# An antibody Fv against a Leptospira anti-sigma factor antagonist

The binder covers a patch of helices and adjoining loops on its target, an anti-sigma factor antagonist from Leptospira. Hydrophobic side chains lie among polar and charged ones on this surface. All structures and binding changes here are computed predictions, not laboratory measurements.

Target sequence: MNEDKIGIRSEEIGNKMIVHVQGNLDVHNTHKIEKDLLTLVSSSGKSVIFNLSEVPFISSAGLRLLVTTLRHCQEQKISIAICGLQPAVEKVFDIIGMQQLFTIYPDLDAALK

Starting binder: VH: QVQLVQSGAEVKKPGASVKVSCKASGYTFTRYAINWVRQATGQGLEWMGWIHIGKGDTGYAQKFQGRVTMTRNTSISTAYMELSSLRSEDTAVYYCARDLDPLRFDSLGYWGQGTTVTVSS VL: QSVLTQPPSVSAAPGQKVTISCSGSSSNIGSNDVSWYQQLPGTAPKLLIYDNNKRPSGIPDRFSGSKSGTSATLGITGLQTGDEADYYCGTGDYSKGLANVFGGGTKLTVL

Co-folded model of the target and the binder:
């Protein structure tokens, strides 16, 4: 039993659906949530904001899930953004160039304006 | 065909610095990271750090922080690793290696031939 | 600092099967994909397995990988004398940022 728990919850604020992720986006957690996450973002019909403020780590698999989700949302004409990156995850995003793929806000308040 | 070709062997005295080059070909140099890994004679692989070529960002293993500098020159598709304040235990073969793809940065898909650095008094 | 543990050596006769273990922790193998590298005598390492169990083009299917919890295993069937090499596991480690960590290596001797 070496996996960190992962929590996903969503809420609607105005015309946006906020998906709060808690825990590591590691190999195991990525596999656990992939189907449910893609289903959730597809069914909303609303702009989606991923709040990653409680995500301390992201693996290569976690990054690939985010890119898959982006492509899926683009196909469905659903806009998607990310907010609240912790410093370690933000460094990964910066290095890999994820800002070229995603709109990224410093926190949820900024993403909701 | 991805290819990484490293500079030739170096002999250094303790306290000196060494700069190893790694010339890349067969792919878009700026899309990938270059990792540096060393191996002392008869020993295992030791990761030293990486540089993402496009942005120039680096990450170093704690053991080498303060002594290693990784750079690149994109116009000649070459990455560099410089190690300062050399000691005898820095004697090793130094490899450059490229990640398998940009989203698999924990898999080193392509390796240079290695550069032997000997530190002796 | 390598925190991945491998047996220092294994041996078997041509045609036989061996496995090489790699033990880590929740911050490395438990959270990241495992790669395996083959280093033939006098040569640079070569990627043998990535994403725990996938083979790059050109690697024969007698090489296999698996992962369970915080441990990974490389399997080699149909051993050939050309398989004599050092084998290393490697993975990321989130306690060290974007760092990679390696096992100490396993020397395979084909007798």
């Amino acid at each position: 039993m070496n996996e960190d728990k992962i929590g996903i919850r969503s809420e609607e604020i105005g015309n946006k659906m906020i998906v709060h992720v808690q825990g590591n986006l590691d190999v195991h957690n990525t596999h656990k949530i992939e189907k449910d996450l893609l289903t959730l973002v597809s069914s909303s019909g609303k702009s989606v904001i991923f709040n990653l403020s409680e995500v301390p780590f992201i693996s290569s698999a976690g990054l690939r899930l985010l890119v898959t989700t982006l492509r899926h949302c683009q196909e469905q004409k659903i806009s998607i953004a990310i907010c609240g990156l912790q410093p370690a995850v933000e460094k990964v995003f910066d290095i890999i160039g994820m800002q070229q793929l995603f709109t990224i806000y410093p926190d949820l308040d900024a993403a909701l304006k | 065909q991805v290819q990484l070709v490293q500079s030739g062997a170096e002999v250094k005295k303790p306290g000196a610095s060494v700069k190893v080059s790694c010339k890349a070909s067969g792919y878009t140099f700026t899309r990938y990271a270059i990792n540096w890994v060393r191996q002392a004679t008869g020993q295992g692989l030791e990761w030293m750090g990486w540089i993402h070529i496009g942005k120039g960002d680096t990450g170093y293993a704690q053991k080498f922080q303060g002594r290693v500098t990784m750079t690149r020159n994109t116009s000649i598709s070459t990455a560099y690793m410089e190690l300062s304040s050399l000691r005898s235990e820095d004697t090793a073969v130094y490899y450059c290696a490229r990640d398998l793809d940009p989203l698999r940065f924990d898999s080193l898909g392509y390796w240079g031939q290695g550069t032997t650095v000997t530190v002796s008094s | 600092q390598s925190v991945l543990t491998q047996p220092p050596s294994v041996s078997a006769a041509p045609g036989q099967k061996v496995t090489i273990s790699c033990s880590g922790s929740s911050s490395n193998i438990g959270s990241n994909d495992v790669s395996w590298y083959q280093q033939l005598p006098g040569t640079a390492p070569k990627l043998l397995i990535y994403d725990n169990n996938k083979r790059p083009s050109g690697i024969p299917d007698r090489f296999s990988g698996s992962k369970s919890g915080t441990s990974a295993t490389l399997g080699i069937t149909g051993l050939q004398t050309g398989d004599e090499a050092d084998y290393y596991c490697g993975t990321g480690d989130y306690s060290k940022g974007l760092a990679n960590v390696f096992g100490g290596g396993t020397k395979l001797t084909v007798l």

Residues marked heavy or light belong to the binder, and numbering runs sequentially along each chain. At the start, CDR-H2 meets target Asp94 and Ile95, while CDR-H3 lies along the target helix carrying Ser60, Leu63, Arg64 and Val67. The light chain reaches target Asp26, Val27, Phe57, Arg64 and Val92.

## CDR-H3 and neighbouring light-chain loops

Q: Step 1 combines heavy Phe105Tyr in CDR-H3, light Gly30Ser in CDR-L1 and light Gly97Ala in CDR-L3. How does it compare with the start?

A: The modelled interface improves, and all three edits enter the running best. Like the phenylalanine, heavy Tyr105 hydrogen-bonds with target Ser60 and rests against Ser60 and Leu63, but it also reaches target Ile96. Light Ser30 and Ala97 only graze the target, and heavy Lys55 stops packing against target Asp94. The tyrosine's wider hydrophobic contact may explain the gain, though no edit is isolated.

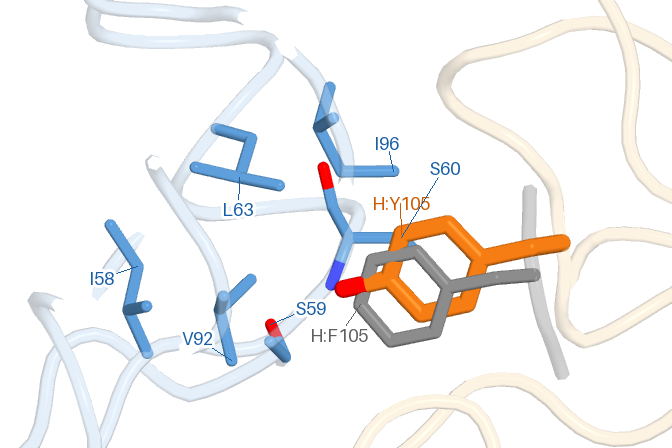
Heavy Phe105Tyr, with the old side chain gray, the new one orange, and target residues including Ser60, Leu63 and Ile96 blue. In every panel, a dashed line is a polar contact in that particular model; only those that persist from model to model count as bonds in the text.

Q: What follows in step 2 from heavy Leu103Phe and Arg104Asp in CDR-H3, plus light Asp33Glu in CDR-L1?

A: Binding is predicted to weaken greatly, and the edits are dropped. In the running best, heavy Leu103 fits against target Leu63, Arg64 and Val67, heavy Arg104 lies against that same arginine, and light Asp33 forms a salt bridge with it. An extra acid might seem well suited here, but the variant cannot be placed reliably, so the cause remains unclear.

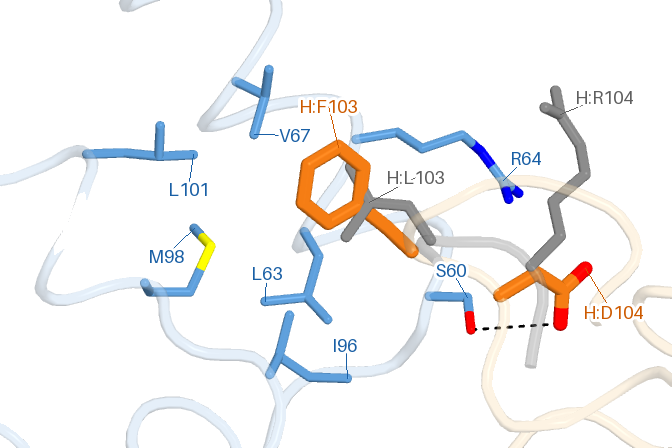
Heavy Leu103Phe and Arg104Asp with target Leu63, Arg64 and Val67.

Q: Step 3 makes heavy Tyr105Ala alone. What happens?

A: It scores far below the running best, so tyrosine stays. Alanine lacks the ring that covers target Ser60, Leu63 and Ile96. The variant has no dependable pose, but the result suggests that this hydrophobic spot needs a large side chain.

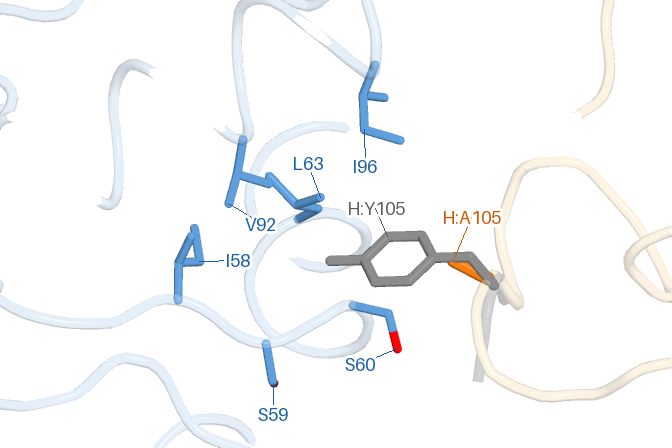
Heavy Tyr105Ala, overlaid on the earlier pose, with target Ser60, Leu63 and Ile96.

Q: How does step 4 fare with heavy Arg104His and the CDR-L3 edits light Tyr94Ala and Ala97Ser?

A: This variant is predicted to bind much worse and is set aside. Beforehand, heavy Arg104 contacts target Arg64, light Tyr94 leans on target Phe57, and light Ala97 brushes target Val92. Shortening the first two could cost packing, but the new arrangement is too uncertain to tell.

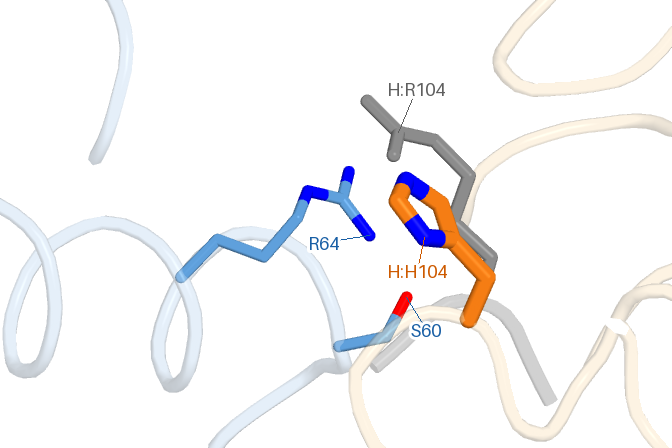
Heavy Arg104His beside target Ser60 and Arg64.

## The target's loops and the rim of the site

Q: What does light Tyr94Lys do in step 5?

A: It is predicted to strengthen binding and joins the running best. Both side chains lie against target Phe57, lysine presumably using its hydrocarbon stem while its charge stays in water. The contact partner is unchanged, so the contacts do not explain the gain.

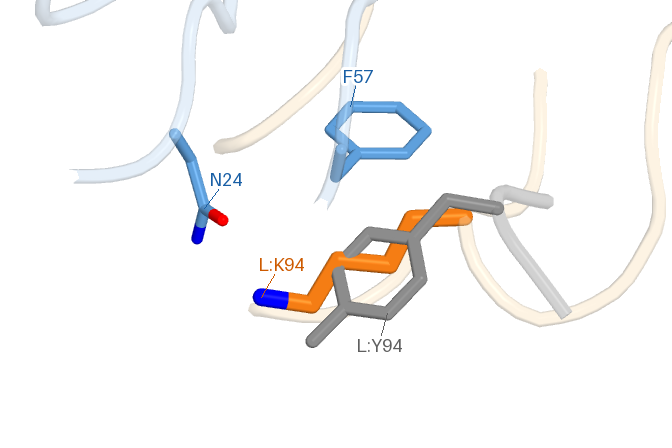
Light Tyr94Lys with target Asn24 and Phe57.

Q: Step 6 brings together heavy Lys55Ser in CDR-H2, heavy Pro102Tyr in CDR-H3 and light Ser31Arg in CDR-L1. What is the result?

A: The modelled interface deteriorates sharply, and none is kept. In the running best, heavy Lys55 makes a salt bridge with target Asp94 and hydrogen-bonds to its backbone. Heavy Pro102 skims target Ile96, and light Ser31 shares a backbone hydrogen bond with target Val27. Lost charge pairing or added bulk could be responsible, but no trustworthy pose emerges to distinguish them.

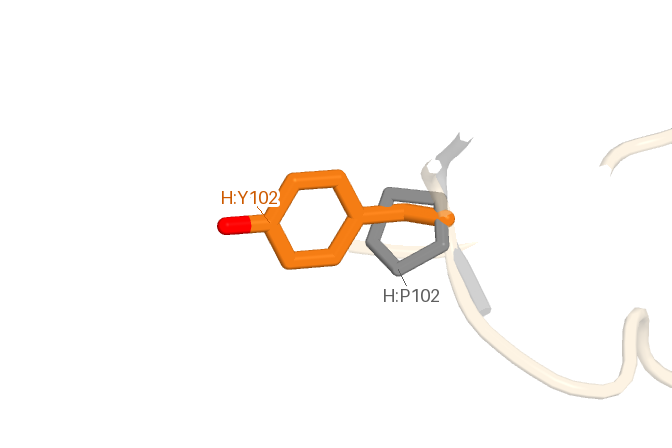
Heavy Pro102Tyr, overlaid on the earlier pose, with no target residue near enough to draw.

Q: How does light Ser31Pro fare in step 7?

A: It scores above the running best and is carried forward. Proline preserves the backbone hydrogen bond with target Val27 and adds packing against target Asp26 and Phe57. Its compact ring probably fits this spot well and may also steady CDR-L1.

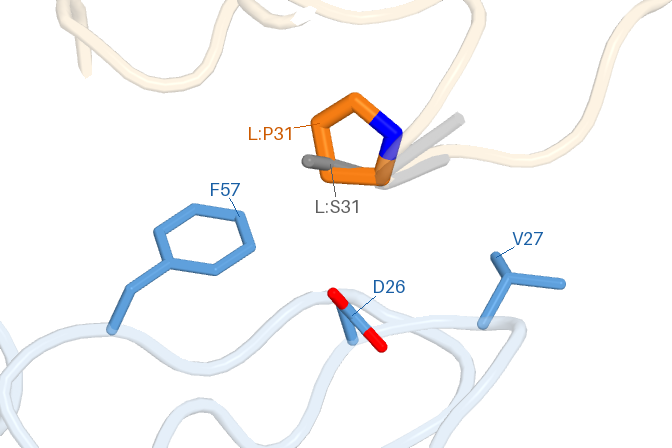
Light Ser31Pro with target Asp26, Val27 and Phe57.

## Around target Arg64 and Val27

Q: Step 8 tries heavy Arg104His by itself. What is the effect?

A: The edit is predicted to be very harmful, so arginine remains. Histidine removes the close pairing of positive charges, still lies against target Arg64 and gains a hydrogen bond to it. Elsewhere, light Leu98 picks up contact with target Val92. These changes look favorable and leave the loss unexplained.

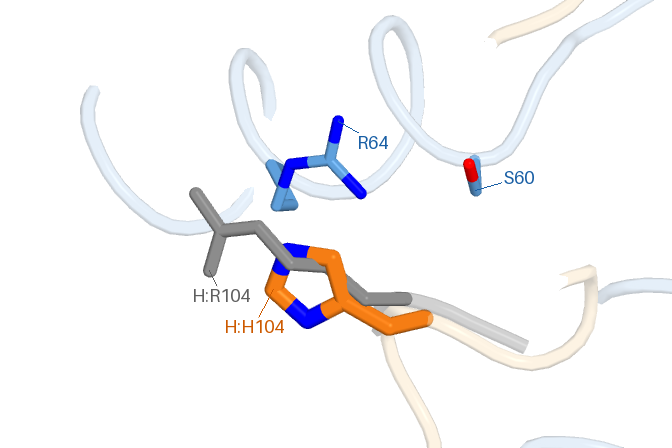
Heavy Arg104His with target Ser60 and Arg64.

Q: What comes of light Asp33Phe in step 9?

A: Predicted binding is about the same, and the running best keeps aspartate. The salt bridge with target Arg64 gives way to packing against target Val27, Ala61 and Arg64. The new nonpolar contact plausibly makes up for the lost charge pair.

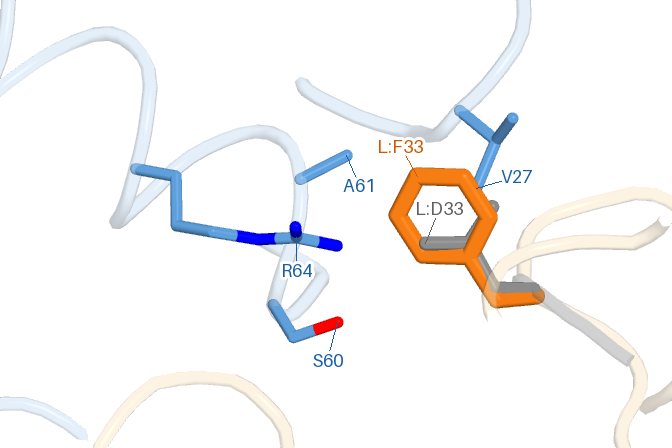
Light Asp33Phe with target Val27, Ala61 and Arg64.

Q: Step 10 makes light Pro31Tyr. How does the interface respond?

A: It deteriorates greatly in the model, and proline is retained. Tyrosine touches the same target residues, Asp26 and Phe57, and keeps the backbone hydrogen bond with target Val27. The contacts therefore offer no explanation, although proline's compactness or rigidity may matter.

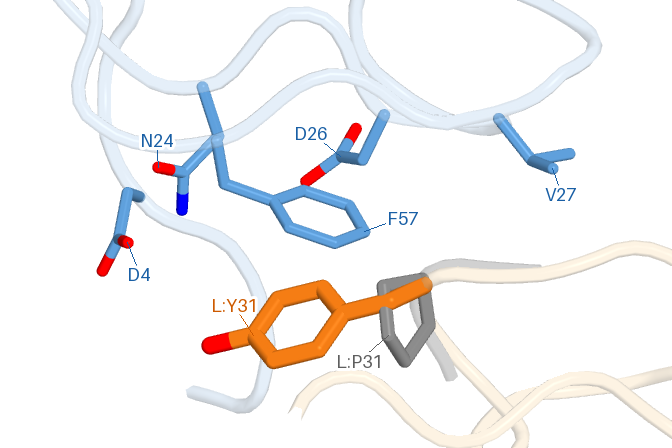
Light Pro31Tyr with target Asn24, Asp26, Val27 and Phe57.

Q: What happens in step 11, with heavy Asp106Gly in CDR-H3, light Asp33Ser in CDR-L1 and light Asp51Ser in CDR-L2?

A: The design is predicted to bind far worse and is discarded. Both light-chain aspartates form salt bridges with target Arg64, which serines cannot do, while heavy Asp106 hardly reaches target Ser60. Losing both bridges without replacement packing is a likely cause. However, the new pose is uncertain, and glycine might also loosen CDR-H3.

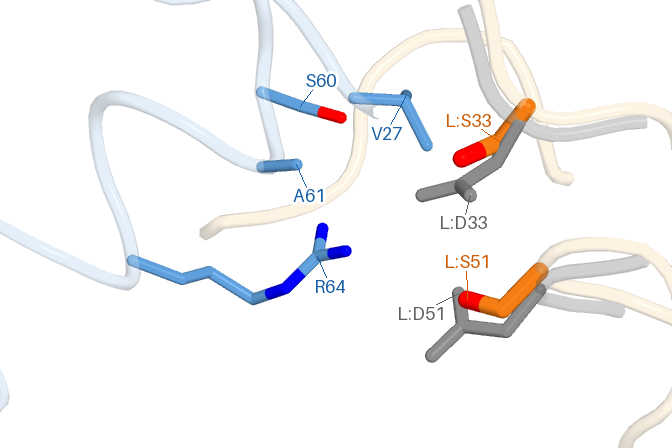
Light Asp33Ser and Asp51Ser, overlaid on the earlier pose, with target Val27, Ser60, Ala61 and Arg64.

## CDR-H2 and CDR-L3

Q: Step 12 introduces heavy Lys55Asn. Where does it land?

A: It scores far below the running best, so lysine stays. In the current design, that lysine hydrogen-bonds to the backbone of target Asp94, whereas asparagine makes only glancing contact with target Asp94 and Ile95. The shorter side chain probably cannot span the gap.

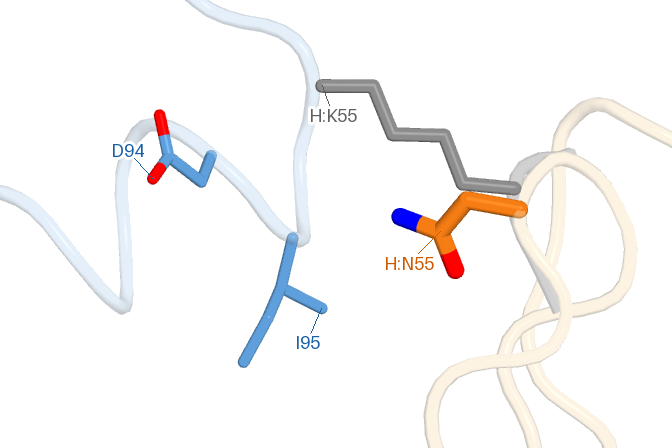
Heavy Lys55Asn with target Asp94 and Ile95.

Q: What does light Lys94Tyr do in step 13?

A: It is predicted to weaken binding greatly and is not adopted. Either residue rests against target Phe57, so the contacts again give no reason. The preference for lysine agrees with step 5, now with light Pro31 present.

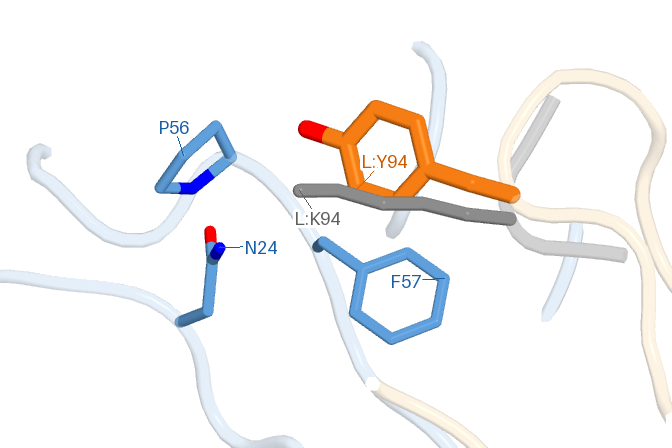
Light Lys94Tyr with target Asn24, Pro56 and Phe57.

## Heavy Leu103 and the light-chain loops

Q: Step 14 combines heavy Leu103Ile with light Pro31Asn and Asp51Pro. How does it compare?

A: Together the edits are predicted to be very harmful, and the running best stands. They alter heavy Leu103's fit on the target helix, replace the proline against target Asp26 and Phe57, and remove an acid paired with target Arg64. Any of these could contribute, and the variant's own contacts cannot be read with confidence.

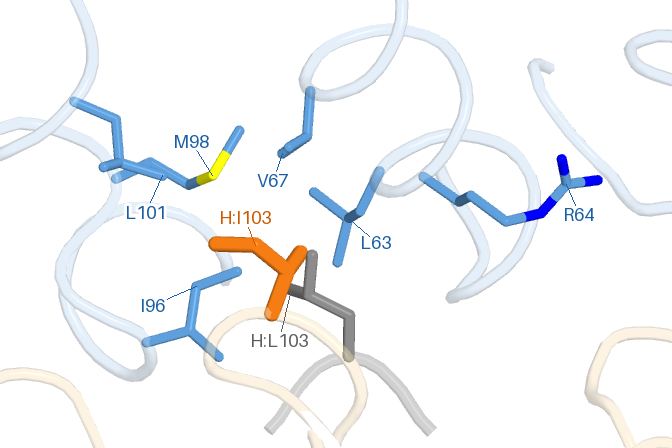
Heavy Leu103Ile with target Leu63, Arg64 and Val67.

Q: What follows in step 15 from heavy Leu103Gln, light Asn32Ile in CDR-L1 and light Lys94Phe?

A: Predicted binding is much worse, and the edits are left behind. Glutamine brings a polar amide to a position facing target Leu63 and Val67, which may be costly. Yet light Lys94, which meets target Phe57, also changes, as does light Asn32, which lightly touches target Val27, Phe57 and Ser59. The pose is unresolved, and the effects cannot be separated.

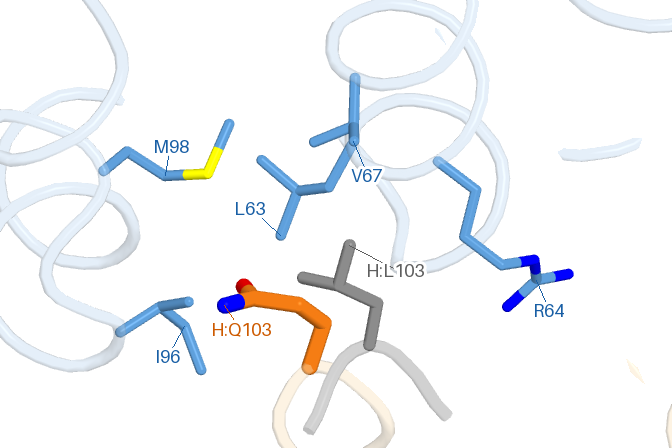
Heavy Leu103Gln, overlaid on the earlier pose, with target Leu63, Arg64 and Val67.

## The whole interface

The overall best is the design from step 7, carrying heavy Phe105Tyr and light Gly30Ser, Ser31Pro, Tyr94Lys and Gly97Ala. It is predicted to bind far better than the start, and its interface is modelled with confidence.

Final binder: VH: QVQLVQSGAEVKKPGASVKVSCKASGYTFTRYAINWVRQATGQGLEWMGWIHIGKGDTGYAQKFQGRVTMTRNTSISTAYMELSSLRSEDTAVYYCARDLDPLRYDSLGYWGQGTTVTVSS VL: QSVLTQPPSVSAAPGQKVTISCSGSSSNISPNDVSWYQQLPGTAPKLLIYDNNKRPSGIPDRFSGSKSGTSATLGITGLQTGDEADYYCGTGDKSKALANVFGGGTKLTVL

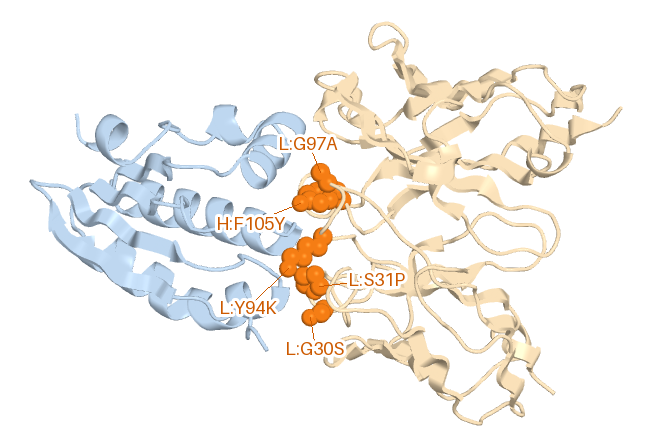
The final complex, with the target pale blue, the binder pale orange and side chains that differ from the start as orange spheres.

On the target's helices, the predictions favor a large aromatic residue at heavy 105, where tyrosine covers target Ser60, Leu63 and Ile96. Heavy Leu103 adds hydrophobic packing and a backbone hydrogen bond to target Arg64, though its replacements appear only in combinations. Heavy Trp50, His52 and Asp57 and light Leu98 surround target Ile95 and remain untested.

Near target Phe57, the predictions favor compact proline at light 31 and lysine at light 94. Toward target Asp94, they favor a long hydrogen-bond donor, heavy Lys55. Around target Arg64, they favor keeping heavy Arg104 despite its like charge, along with the acids at light 33 and 51, although phenylalanine at light 33 is predicted to be harmless.

The changes to avoid, by these predictions, are alanine at heavy 105, histidine at heavy 104, asparagine at heavy 55, tyrosine at light 31 or 94, and probably the loss of both acids beside target Arg64.